# Varying a nanobody against a YafQ family toxin

The target, a YafQ family toxin from a bacterial type II toxin-antitoxin system: MRRAKYTTRFSKDLKREGKSPNNKELELRLQPIIDLLCEDQELPPQLHDHALIGEFLGWRELHVKPDLLLIYKKVGEEWLELLRLGSHSEIFG

The starting binder, a nanobody of 115 residues: QLQLVESGGGLVQAGGSMRLSCAASRNFFIMEMGWHRQAPGKQRELVAKIFLIWIDYADSVKGRFTISRDNTKNTVYLQMNSLKVEDTAVYYCAASYISPGEKYWGQGTQVTVSS

Co-folded model of the target and the binder:
Amino acid sequence: MRRAKYTTRFSKDLKREGKSPNNKELELRLQPIIDLLCEDQELPPQLHDHALIGEFLGWRELHVKPDLLLIYKKVGEEWLELLRLGSHSEIFG
Amino acid sequence: QLQLVESGGGLVQAGGSMRLSCAASRNFFIMEMGWHRQAPGKQRELVAKIFLIWIDYADSVKGRFTISRDNTKNTVYLQMNSLKVEDTAVYYCAASYISPGEKYWGQGTQVTVSS
Repeated sequence: MRRAKYTTRFSKDLKREGKSPNNKELELRLQPIIDLLCEDQELPPQLHDHALIGEFLGWRELHVKPDLLLIYKKVGEEWLELLRLGSHSEIFG
Repeated sequence: QLQLVESGGGLVQAGGSMRLSCAASRNFFIMEMGWHRQAPGKQRELVAKIFLIWIDYADSVKGRFTISRDNTKNTVYLQMNSLKVEDTAVYYCAASYISPGEKYWGQGTQVTVSS
């Protein structure tokens, strides 16, 4: 089972997104996803989890909601690093 | 449903130290966790809270109390040093989301500081 850790940027992203009226009870959506990632379990297909390329090589993206992305990476067998949380435009724009 | 159970309270002499624990029934990694206290005849007050990289303390406990968390054990701690008689209270663990939503409380643990 991996240990989850977070960047300062992820912390700020989560605080911003949690205050949005469009993200009611956001943490209830996120927590089960983080648990599955830490357990290296299969993710529901609806999350559209996939690897990123180019300048984001080594990162993965999944869709907590259609336009709310979780960017993360798994480091070795022991860590899950949470990198970003936000819309496409917020993260890549 | 999240359940919180406090432990570690008891009787301690002024100037002493005590560590409270709050065990959660499930993972709370991305929740704001905190400790509140209620002395007899007073309103419940925030003591300390932790959310990701942010930690806040009440002015009355700064420098004496330390909040921490161990996500692998689903546990939040409150280390209380240099205890004063004024710290005597029932201490409650609390959890909430940053998003609007429900706040969860433990049943409380008594801390009594004797002079």

Let's begin with the site. It spanned the target's helical stretches from T8 to G18 and L26 to D35, the loop between them, and strand residues including A4, Y6 and L82. The nanobody faced it with its binding loops, CDR1, CDR2 and CDR3. Numbering runs sequentially along each chain and follows no antibody scheme.

Every structure and binding effect here was predicted by computation, not measured. Each design was made from, and compared with, the best one so far, which we'll call the parent.

## 1. I30Y

Binder I30, in CDR1, lay against target L14, E27, L30, Q31 and I34. Once I30Y was in the sequence, predicted affinity was lower. The variant could not be placed reliably, but tyrosine may have been too bulky or polar for this largely hydrophobic patch.

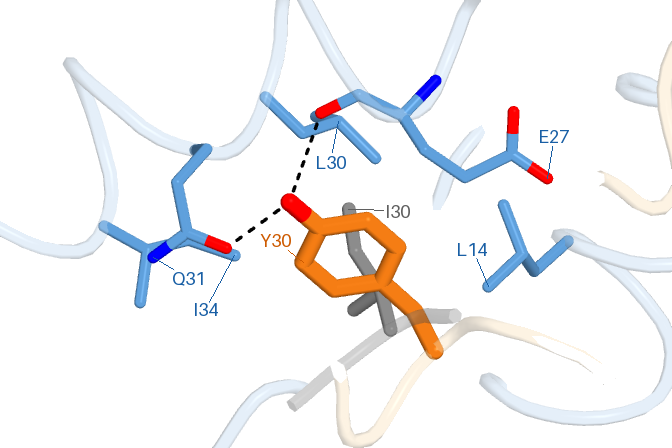
I30Y, with the old side chain in gray, the new one in orange, and target L14, E27, L30, Q31 and I34 in blue. In every panel, a dashed line is a polar contact in that particular model; the text goes by what most predictions agree on, which may be fewer bonds.

## 2. S99E

In CDR3, S99 hydrogen-bonded to target E27 and the backbone of target L26. With the parent as the baseline, S99E lowered predicted affinity. Its pose was uncertain; glutamate plausibly lost serine's short-range bonds and repelled target E27.

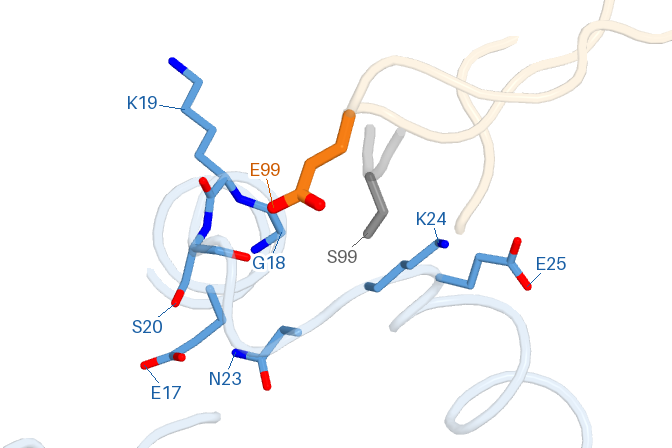
S99E laid onto the parent's pose, near target G18, N23, K24 and E25.

## 3. N27S and I30L

Binder N27 hydrogen-bonded to target Q31, and I30 occupied the hydrophobic patch. Predicted binding by the N27S/I30L variant surpassed that of the parent, so both mutations were carried forward.

The serine only grazed target Q31, while the leucine kept target E27, L30, Q31 and I34 but gave up L14. These contacts don't explain the gain, and neither mutation can take the credit alone.

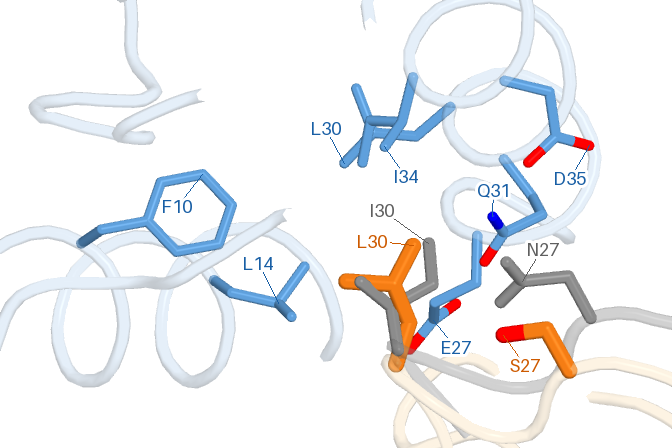
N27S and I30L beside target L14, E27, L30, Q31 and I34.

## 4. F29L and Y97G

F29, in CDR1, rested on target A4, K5, Y6 and L82, and Y97, in CDR3, on target E27 and L28. If F29L and Y97G were introduced, the prediction ran, binding would weaken sharply. No dependable pose emerged. Each mutation removed an aromatic ring, so lost packing at either position could have been responsible.

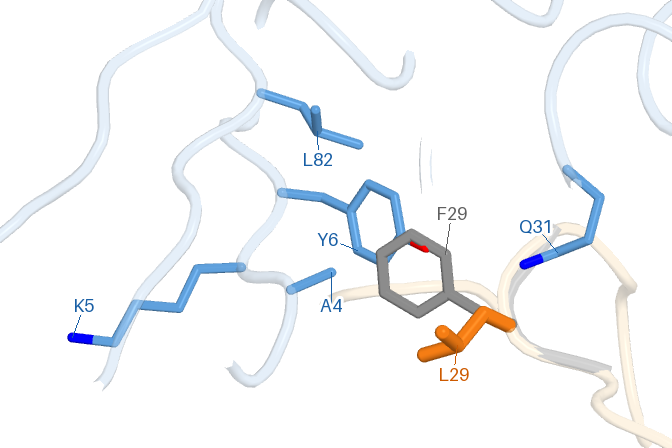
F29L with target A4, K5, Y6, Q31 and L82.

## 5. F28I

Binder F28, in CDR1, had no lasting contact with the target. Following F28I, predicted binding was greatly enhanced, and this design became the parent.

The isoleucine made no lasting contact either, but notice its neighbors: S27 gained a hydrogen bond to target Q31, and the backbone of F29 gained one to target Y6. The mutation may have acted indirectly, by helping the loop settle.

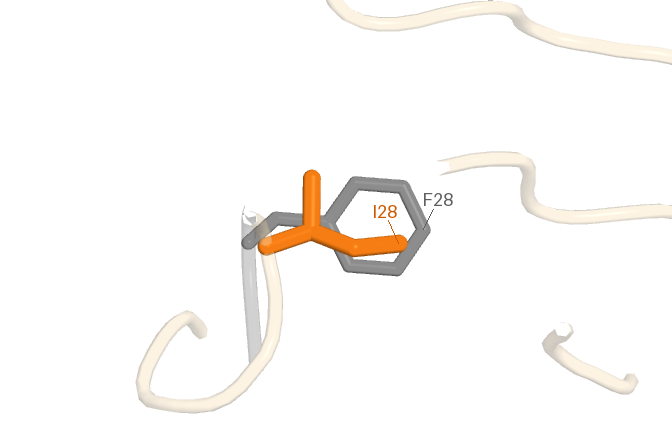
F28I, with no target residue close enough to be drawn.

## 6. S27K

Binder S27 now touched and hydrogen-bonded to target Q31. The S27K variant was predicted to bind more tightly than the parent, and replaced it.

Lysine lay along target Q31 and formed a salt bridge with target D35. Its length and positive charge probably let it use an acidic partner beyond serine's reach.

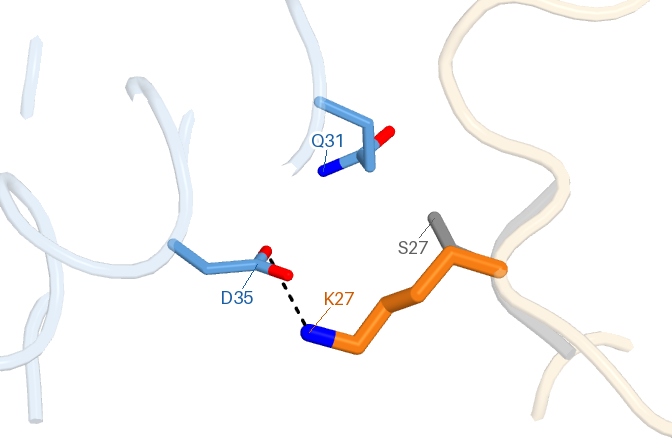
S27K with target Q31 and D35.

## 7. M31L and P100S

M31, in CDR1, had no steady partner on the target, and P100, in CDR3, just brushed target G18. Once M31L and P100S were in place, computed affinity was higher, and both were kept.

Binder L31 met target E27, while S100 made a backbone-to-backbone hydrogen bond with target K24. Replacing proline frees a backbone NH and relaxes the loop, which may have helped, though the mutations were never tested apart.

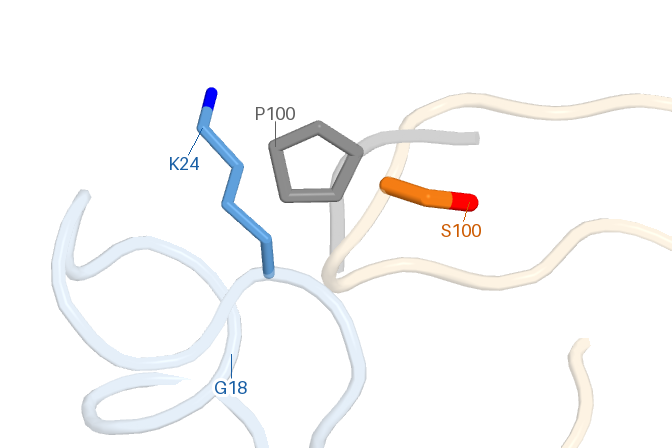
P100S with target G18 and K24.

## 8. F29D and L52Y

By now F29 contacted target A4, K5, Y6, I34 and L82, and L52, in CDR2, touched target Y6, S11 and L14. Relative to the parent, F29D with L52Y lowered predicted affinity steeply. The complex could not be modelled with confidence. Burying a charge was a likely cost, and tyrosine may have added crowding.

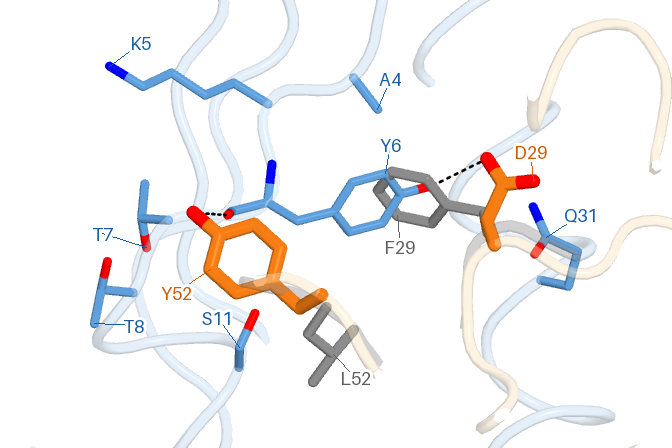
F29D and L52Y near target A4, K5, Y6 and S11.

## 9. F29Y

This mutation added only a hydroxyl to the binder ring that sat against target A4, K5, Y6, I34 and L82. Predicted binding by the F29Y variant trailed far behind that of the parent.

Tyrosine hydrogen-bonded to target D35 and the backbone of target Q31, but left A4, K5 and L82. Apparently the hydroxyl drew the ring toward polar partners, and the new bonds did not repay the lost packing.

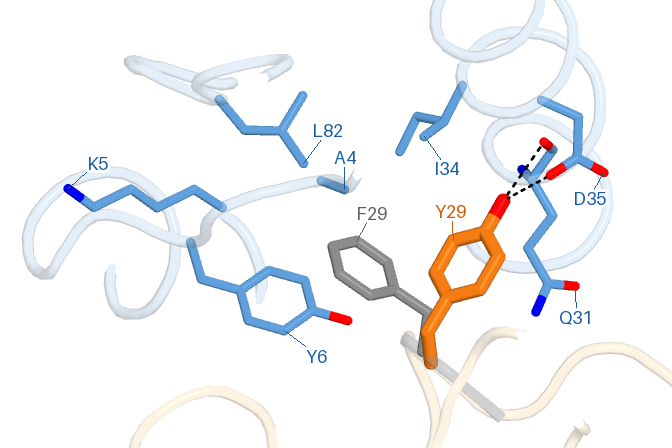
F29Y among target A4, Y6, Q31, I34, D35 and L82.

## 10. F29Y and I98N

F29 lay against the target's strands; I98, in CDR3, touched target G18 and bonded through its backbone to target E27. If F29Y and I98N went in together, binding was expected to weaken greatly. There was no reliable pose, and since F29Y had been costly alone, asparagine's share remained unclear.

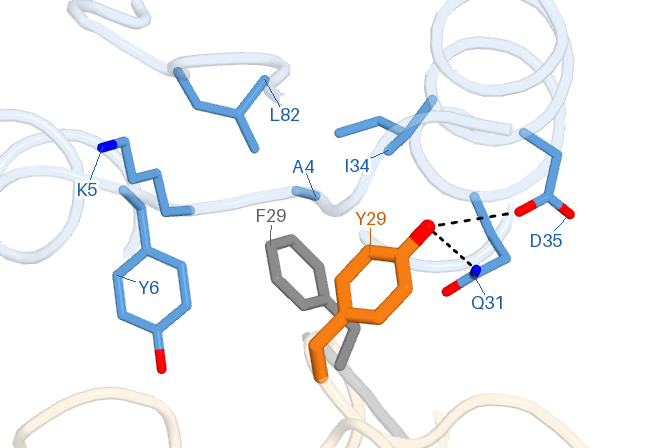
F29Y with target A4, K5, Y6, Q31 and D35.

## 11. L52W and S100Q

Binder L52 sat against target Y6, S11 and L14, and S100 bonded to the backbone of target K24. Following L52W and S100Q, modelled binding was much reduced.

Tryptophan touched target Y6 and T7, and the neighboring binder I53 lost target T8 and S11. Glutamine met target K24 without the backbone bond. Displacement of CDR2 by the large ring, the missing bond, or both could account for this.

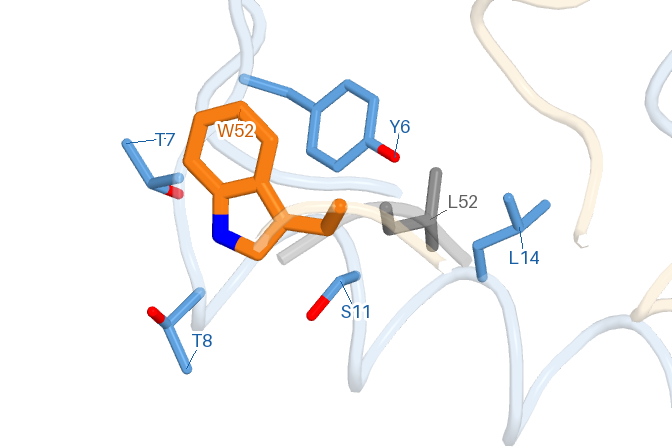
L52W with target Y6, T7, T8, S11 and L14.

## 12. L30N and I53N

Binder L30 nestled against target E27, L30, Q31 and I34, and I53 against target T8 and S11. The L30N/I53N variant was predicted to bind far less tightly than the parent. Its placement was unresolved, but polar amides probably made poor substitutes for hydrophobic packing.

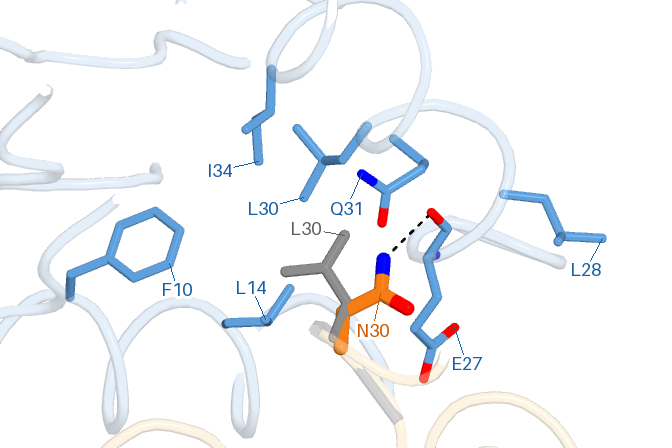
Binder L30N near target F10, L14, E27, L30 and I34.

## 13. K27R

Binder K27 touched target Q31 and paired with target D35. With K27R in the sequence, predicted affinity was essentially unchanged, and the parent kept its lysine. Arginine preserved both interactions, suggesting that either long, positive side chain could serve.

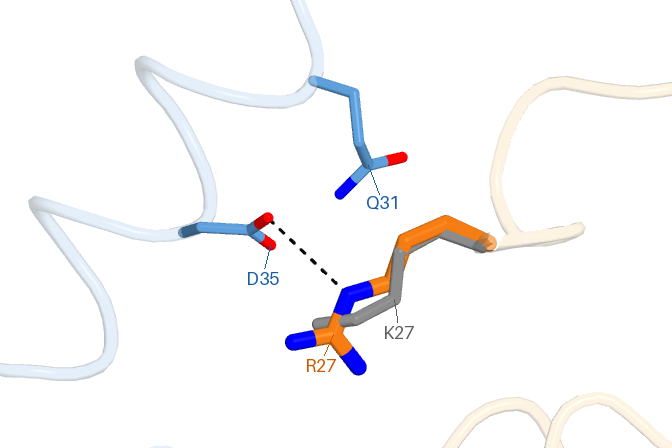
K27R with target Q31 and D35.

## 14. F29Y and L31F

In CDR1, F29 spanned the target's strands and I34, while L31 leaned on target E27. Against the parent, F29Y with L31F cut computed affinity heavily. No trustworthy pose was found. Tyrosine alone could have explained the drop, so we learned little about L31F.

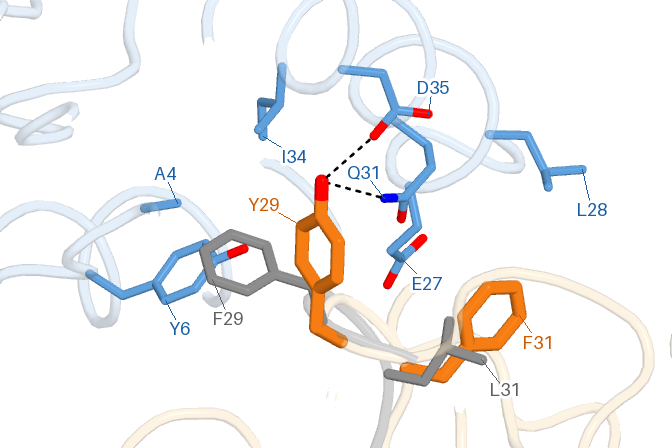
F29Y and L31F near target A4, Y6, E27, L28 and Q31.

## 15. F29Y and S99R

F29 covered the strand patch, while S99 fitted against target G18, K24 and L26, hydrogen-bonding to the target's K24 and L26 backbones and to E27. Predicted binding by the F29Y/S99R variant fell far short of the parent's. The geometry was uncertain. Arginine may not have fitted serine's small niche, but its effect could not be separated from that of F29Y.

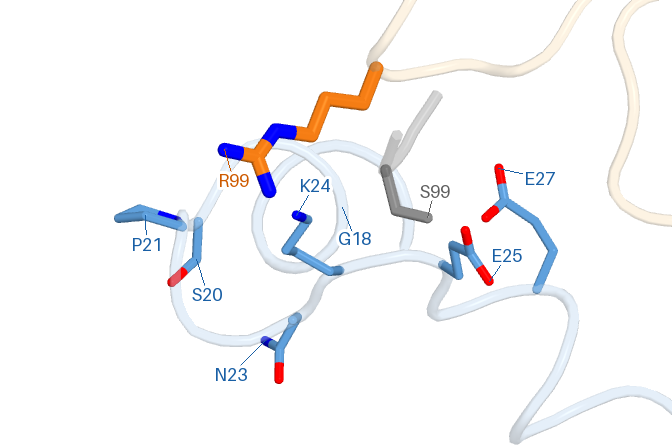
S99R with target G18, N23, K24, E25 and E27.

## 16. L30M and F51K

Binder L30 contacted target E27, L30, Q31 and I34, and F51, in CDR2, touched target K15. If L30M and F51K were introduced, binding was predicted to weaken substantially.

Methionine exchanged target Q31 for Y6, lysine only skimmed target Y6 and S11, and binder F29 lost its backbone bond to target Y6. Repulsion from target K15 or a shift in CDR1 may have contributed.

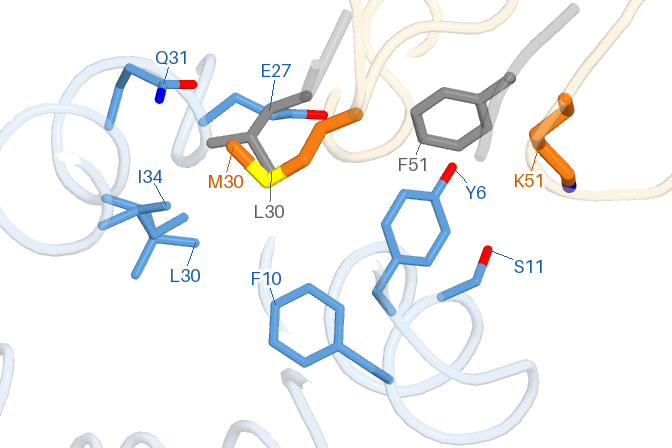
Binder L30M and F51K near target Y6, S11, E27, L30 and I34.

## 17. F29I and L52K

Binder F29 and L52 both touched target Y6, with the leucine also reaching target S11 and L14. Following F29I and L52K, predicted binding was severely reduced. Without a credible pose, we can only suppose that losing the ring, putting a charge near target L14, or both spoiled the fit.

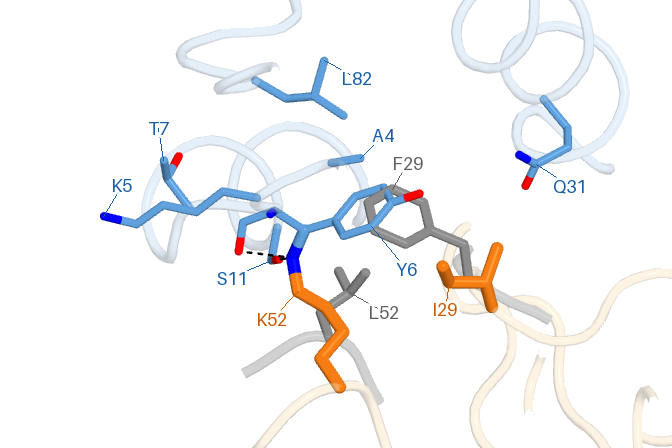
F29I and L52K with target A4, Y6, S11 and L82.

## 18. L30F and I53L

Binder L30 lay on the target helix from E27 to I34, and I53 on target T8 and S11. The L30F/I53L variant was computed to bind less tightly than the parent.

Phenylalanine additionally reached target F10, L14 and L82, but binder F29 lost target I34, and L53 traded target S11 for Y6. Wider contact did not ensure a better design, perhaps because the new ring crowded F29.

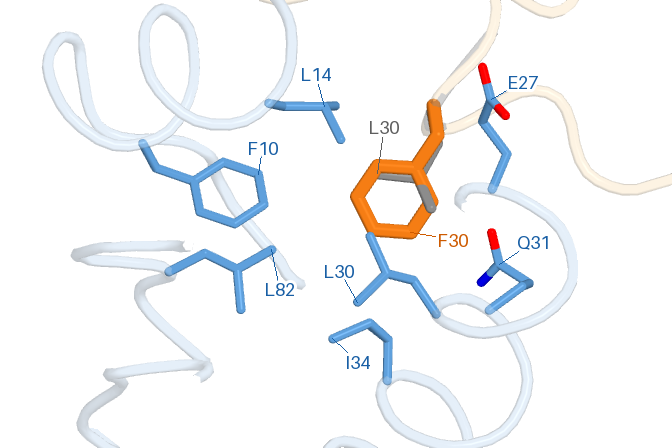
Binder L30F among target F10, L14, L30, I34 and L82.

## 19. L30D

This mutation replaced the binder leucine that faced target E27, L30, Q31 and I34. Once L30D was present, predicted affinity was far lower. The pose was doubtful, but aspartate would probably pay heavily for shedding water in a hydrophobic patch beside the target's acidic E27.

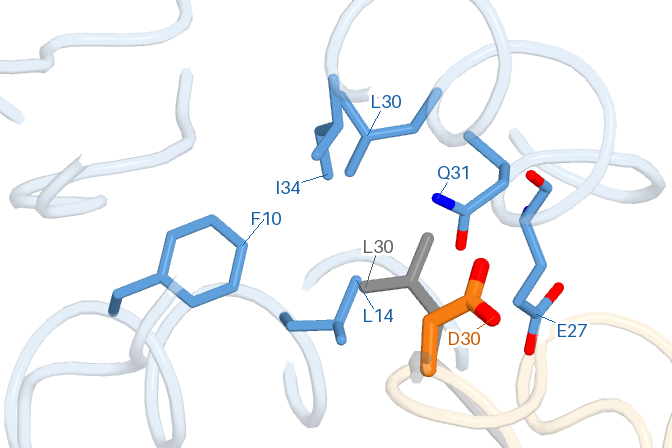
Binder L30D laid onto the parent's pose, near target L14, E27, L30 and I34.

## What the predictions favored

The best overall was design 7, with far stronger predicted binding than the start and a confidently modelled interface. Its net mutations were N27K, F28I, I30L, M31L and P100S.

Its sequence: QLQLVESGGGLVQAGGSMRLSCAASRKIFLLEMGWHRQAPGKQRELVAKIFLIWIDYADSVKGRFTISRDNTKNTVYLQMNSLKVEDTAVYYCAASYISSGEKYWGQGTQVTVSS

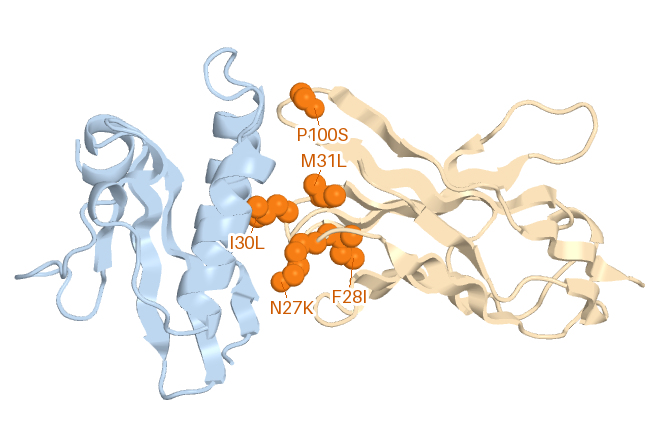
The whole final complex, with the target in pale blue, the binder in pale orange, and side chains that differ from the start as orange spheres.

So what did this target want from a binder? In CDR1, the predictions favored phenylalanine at 29 against the target's strands, and a medium-sized aliphatic residue such as leucine at 30 against the helix. Beside these, they favored lysine or arginine at 27 to reach target D35, and isoleucine at 28, apparently for loop shape.

In CDR2, the favored design laid F51, L52, I53 and W54 along the target from Y6 to K15, with framework R69 also bonding to target Y6. In CDR3, Y97 and I98 supplied packing, while the small S99 hydrogen-bonded to target K24, L26 and E27. Binder S100 and L31 were favored as a pair. Positions 51, 52, 53, 97 and 98 changed only alongside others, and 54 never changed, so their individual needs remained less certain.

The predictions argued against tyrosine at binder position 29, aspartate or tyrosine at 30, and glutamate at 99, and more tentatively against charge or extra bulk in CDR2. They favored snug hydrophobic side chains at the center of the interface, with polar groups placed where they could find a partner without disturbing that packing.